User: Which surface does this nanobody cover on its target, a PadR family transcriptional regulator from Micrococcales?

Target sequence: MTIDWVSELTRAALPRAILTVLSTQQQHGYAMLELLKRHGFERIKGGTLYPLLRRLEEQGLVGHSWEHDASGPGRKVFSLTLLGHEELERSTLAWNHMTDTLASLRTGHQDIS

Starting nanobody: QVQLVETGGGLVQAGGSLRLSCAASGNTSGIVRMGWYRQAPGKQRELVAAIMLSGGTFYADSVQGRFTISRDNAKNAVYLQMNSLTPEDTAVYFCNALAYSREDFNEKYDYWGQGTQVTVSS

Reply: Mainly a helical stretch including the target's L82, H85, E86, E89, R90, L93, A94 and H97. Both chains are numbered sequentially, without antibody numbering. All structures and outcomes here are computed, so experiments could disagree. Each candidate is compared with the template, the best design so far.

User: What comes of M to V at position 52 with F to I at position 105?

Reply: The pair is predicted to be advantageous and becomes the template. In CDR2, V52 keeps methionine's contact with target H85 but leaves E89. In CDR3, I105 retains a backbone hydrogen bond to target R90 and packing on L93 and A94, exchanging H97 for packing on R90. Binder A50 and L53 gain contacts with target L82 and E89, while binder N106 loses its hydrogen bond to R90. Compact, branched side chains may fit better, but neither mutation earns separate credit.

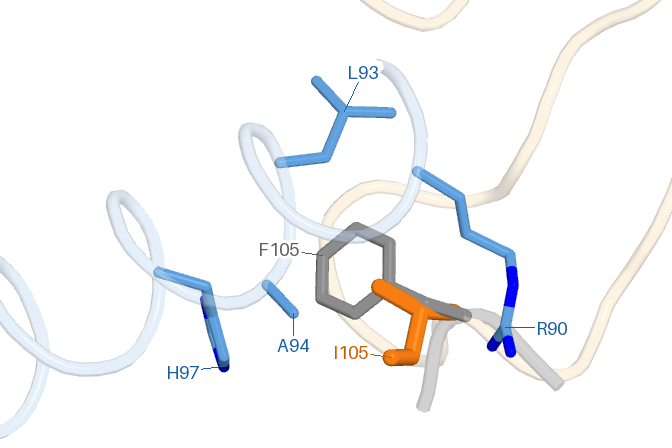
F to I at position 105 beside target R90, L93, A94 and H97, with the old side chain gray, the new orange and target residues blue. These views use one predicted model apiece and draw its polar contacts as dashes; the text counts only contacts that most of the models share.

User: And S to N at position 54?

Reply: This is predicted to be tolerated, leaving the template unchanged. Asparagine still hydrogen-bonds to target E89, and added packing there may offset the loss of serine's backbone bond.

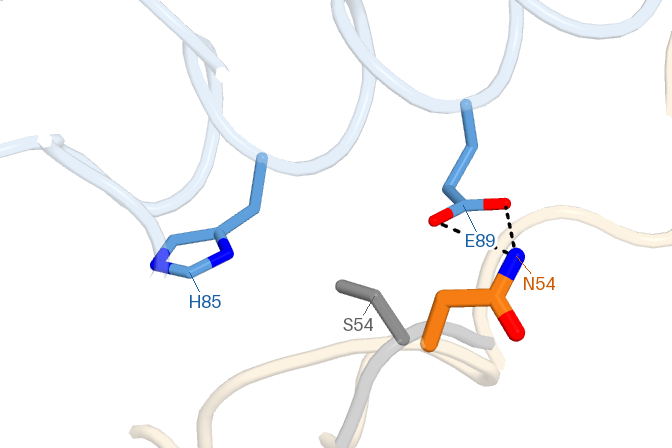
S to N at position 54, with target H85 and E89.

User: What about L to K at position 53?

Reply: Lysine is predicted to be advantageous and joins the template. Both side chains rest against target E89. A positive charge plausibly suits that acidic neighbor, although no salt bridge appears.

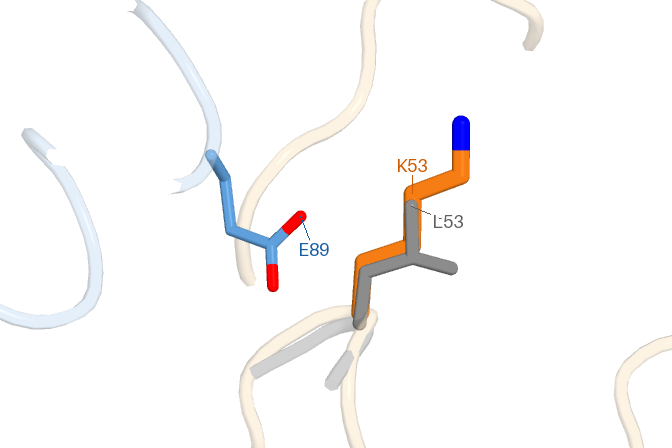
L to K at position 53, with target E89.

User: How about Y to D at position 100 with R to E at position 102?

Reply: That candidate is predicted to be severely damaging and is dropped. In the template, binder Y100 lies against target R90, while binder R102 touches target H97 and forms a salt bridge with target D100. The candidate cannot be placed reliably, so its contacts are unknown. Lost aromatic packing and repulsion from target D100 could both contribute.

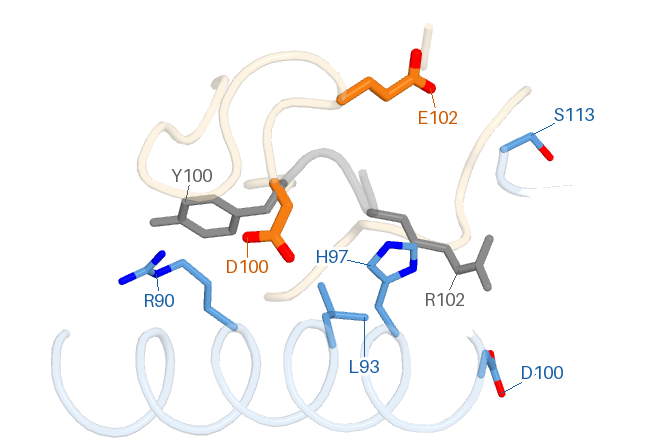
Y to D at position 100 and R to E at position 102, overlaid on the earlier pose, with target R90, L93, H97, D100 and S113.

User: What does G to V at position 56 do?

Reply: It is predicted to be advantageous, so the template takes it. Glycine has no stable contact, whereas valine packs against target H85. Binder V52 also reaches target E89, though binder S54 keeps only its backbone bond there. Extra nonpolar contact probably outweighs that loss.

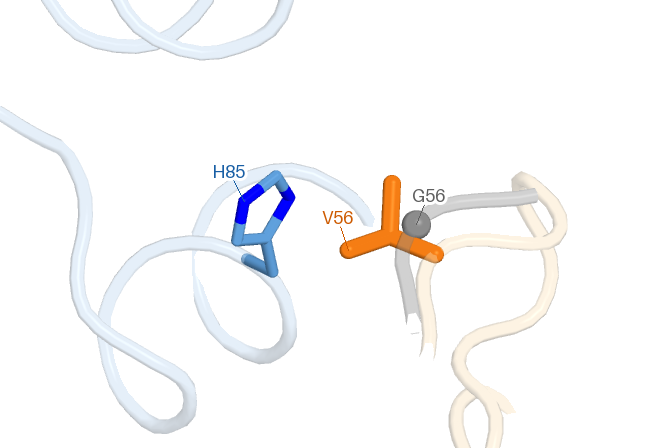
G to V at position 56, with target H85.

User: And Y to F at position 109?

Reply: Removing the hydroxyl is predicted to be tolerated, and the template stands. Neither ring at this CDR3 position steadily touches the target.

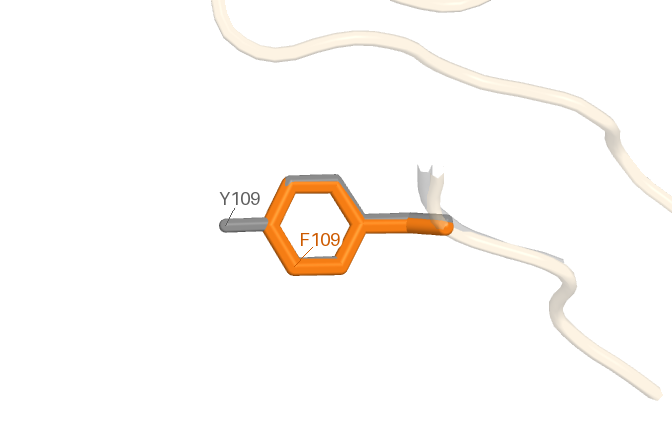
Y to F at position 109, with no target residue close enough to draw.

User: Suppose A to S at position 99 accompanies Y to F at position 109?

Reply: Together they are predicted to be tolerated, without displacing the template. Both positions lack lasting target contacts before and after.

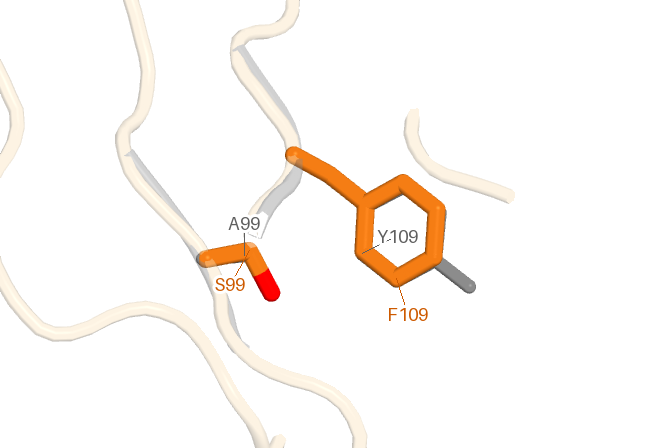
A to S at position 99 and Y to F at position 109, with no target residue in drawing range.

User: What about V to E at position 56 with Y to I at position 100?

Reply: This combination is predicted to be highly damaging and is discarded. Binder E56 adds a hydrogen bond to target H85, and binder I100 touches L93 as well as R90. Binder R33 reaches target L82, and binder N106 bonds to R90 again. However, binder V52 and S54 lose their hold on target E89, and binder K108 approaches the similarly charged R90. Those costs may dominate, but neither mutation can be singled out.

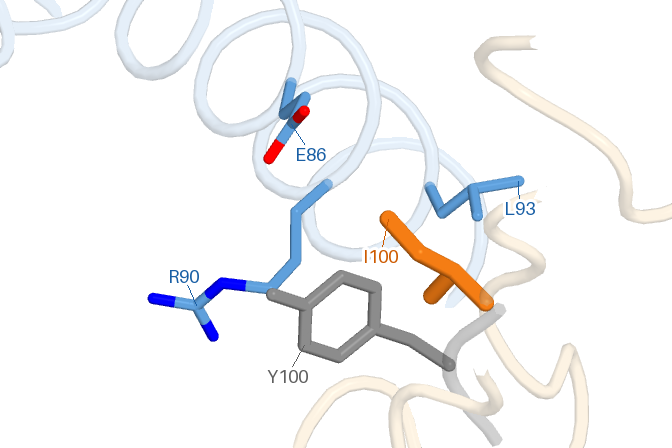
Y to I at position 100, with target E86, R90 and L93.

User: How does T to L at position 28 fare?

Reply: It is predicted to be tolerated, with no template change. Neither residue at this CDR1 position consistently meets the target.

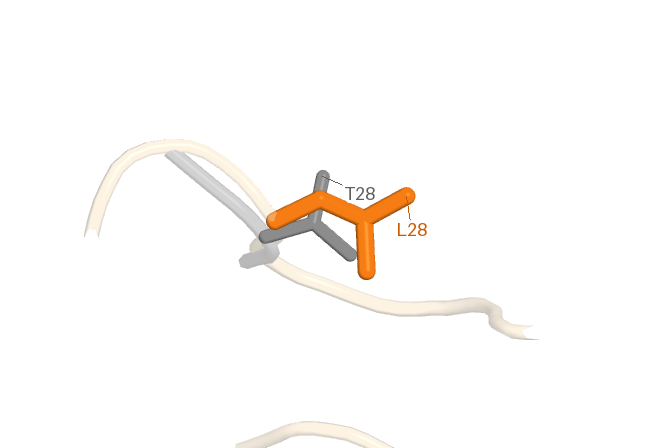
T to L at position 28, with no target residue near enough to show.

User: And K to R at position 53?

Reply: Arginine is predicted to be tolerated, but lysine stays. Both pack on target E89, consistent with either positive side chain serving, although binder S54 loses its backbone bond to E89.

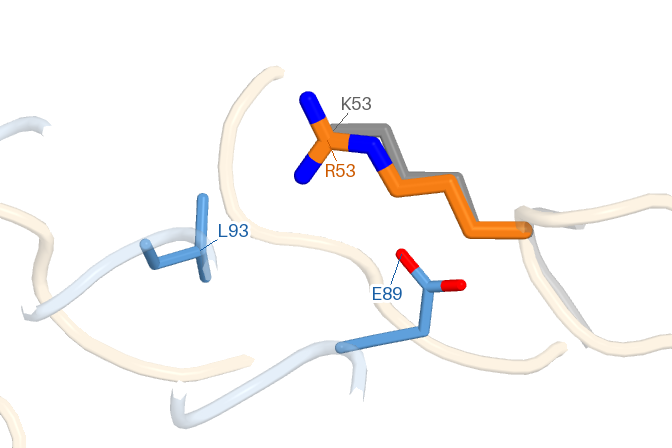
K to R at position 53, with target E89 and L93.

User: What happens with R to M at position 33?

Reply: The mutation is predicted to be damaging and is rejected. In CDR1, methionine touches target L82 and E86 but cannot keep arginine's salt bridge with E86. Binder Y100 gains a hydrogen bond and K108 a salt bridge to that glutamate, while binder A50 leaves L82. The new partners apparently do not replace arginine.

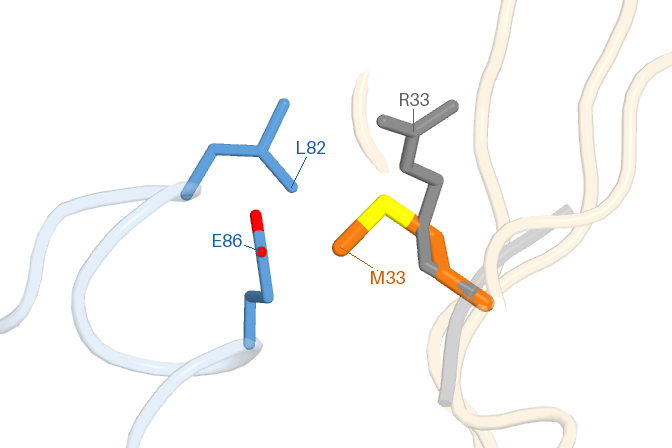
R to M at position 33, with target L82 and E86.

User: What about A to S at position 99 alone?

Reply: By itself it is predicted to be tolerated, and the template holds. Like alanine, serine finds no steady target partner.

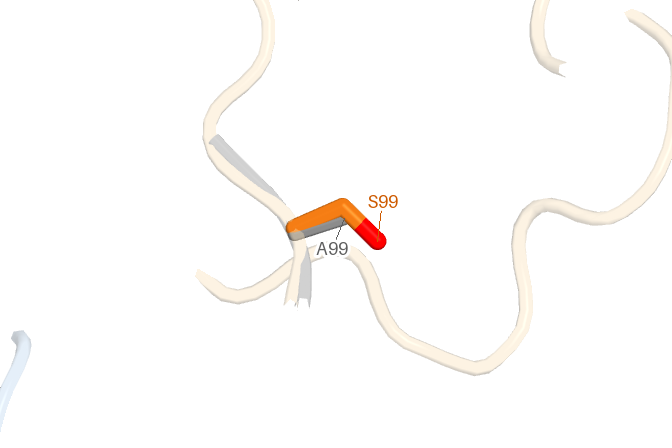
A to S at position 99, with no target residue close enough to draw.

User: And S to N at position 54 with E to Q at position 103?

Reply: The two are predicted to be tolerated and are not adopted. Binder N54 only grazes target H85 and E89, giving up the backbone bond, which therefore seems dispensable. Either residue at binder position 103 merely brushes target H97.

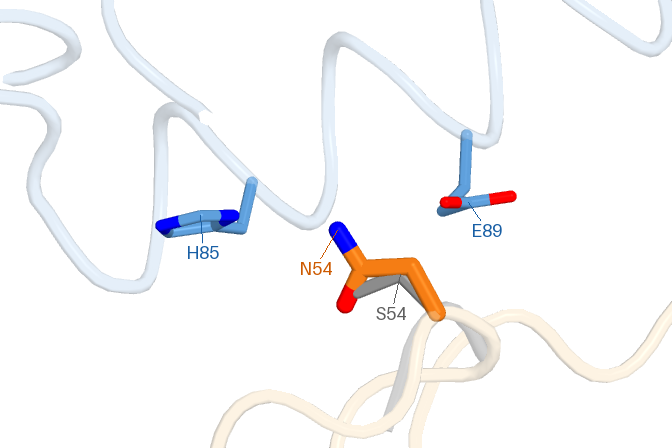
S to N at position 54, with target H85 and E89.

User: How about I to V at position 31?

Reply: Shortening this CDR1 side chain is predicted to be tolerated, so the template remains. Neither version maintains contact with the target.

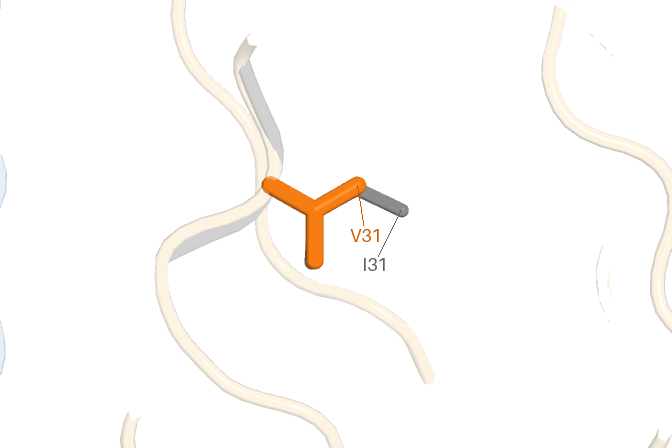
I to V at position 31, with no target residue in drawing range.

User: What follows from F to V at position 58 with E to H at position 103?

Reply: These mutations are predicted to be strongly damaging and are left out. Binder F58 spans target T81, L82 and H85, whereas valine reaches only L82, which binder A50 stops touching. Position 103 still just skims target H97. Losing the broad ring is the likelier cause, though it is not tested alone.

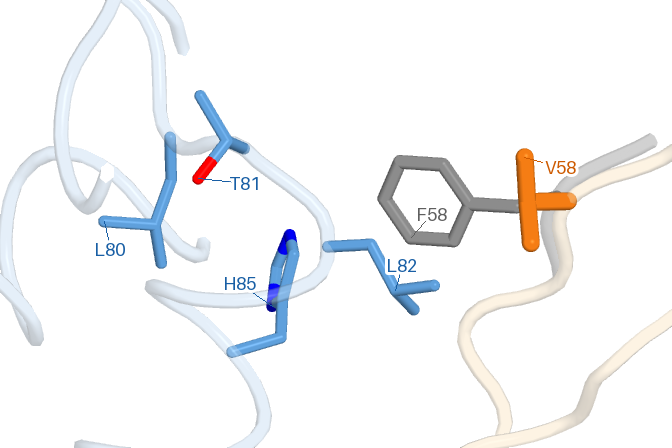
F to V at position 58, with target L80, T81, L82 and H85.

User: And R to Y at position 33?

Reply: Tyrosine is predicted to be very damaging, and arginine stays. The ring contacts target L82 and E86, with a hydrogen bond to E86 replacing the salt bridge. Binder Y100 also meets E86, but binder V52, K53 and S54 all lose target E89. As with methionine, the missing charge probably matters, and the bulky ring may also shift CDR2.

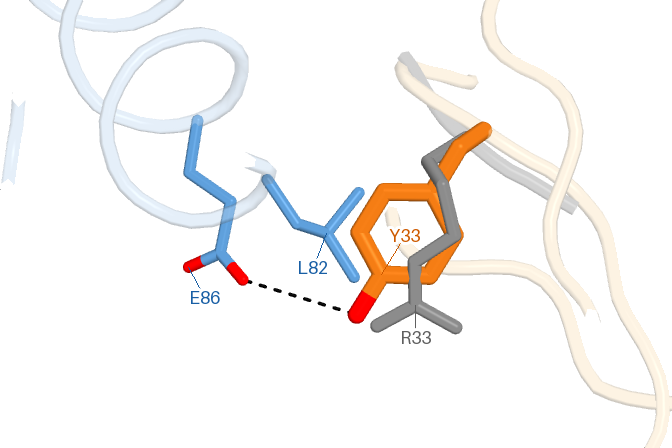
R to Y at position 33, with the old binder overlaid on the new pose beside target L82 and E86.

User: Which design is best overall, and what does this target want?

Reply: The best carries V52, K53, V56 and I105. Together they are predicted to be highly advantageous over the start, with moderate confidence in the interface.

Final sequence: QVQLVETGGGLVQAGGSLRLSCAASGNTSGIVRMGWYRQAPGKQRELVAAIVKSGVTFYADSVQGRFTISRDNAKNAVYLQMNSLTPEDTAVYFCNALAYSREDINEKYDYWGQGTQVTVSS

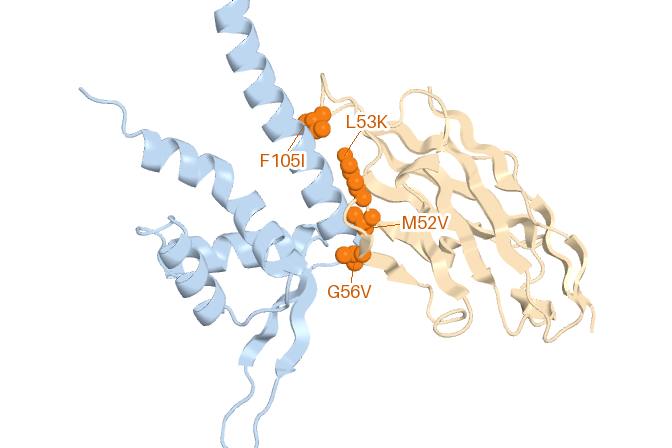
The final complex, target pale blue and binder pale orange, with side chains that differ from the start as orange spheres.

The predictions favor positive binder residues facing the target's acids: R33 at E86, lysine or arginine at position 53 beside E89, and probably R102 at D100. They also favor nonpolar packing, with binder V52 and V56 on target H85, F58 across T81, L82 and H85, and I105 against R90, L93 and A94, alongside binder Y100 on R90. Support for positions 52, 58, 100, 102 and 105 comes only from paired mutations.

The substitutions tried at binder positions 28, 31, 54, 99 and 109 make little difference. The predictions argue against neutralizing R33 and, less specifically, against shrinking F58, replacing Y100 or putting acids at positions 56 and 102.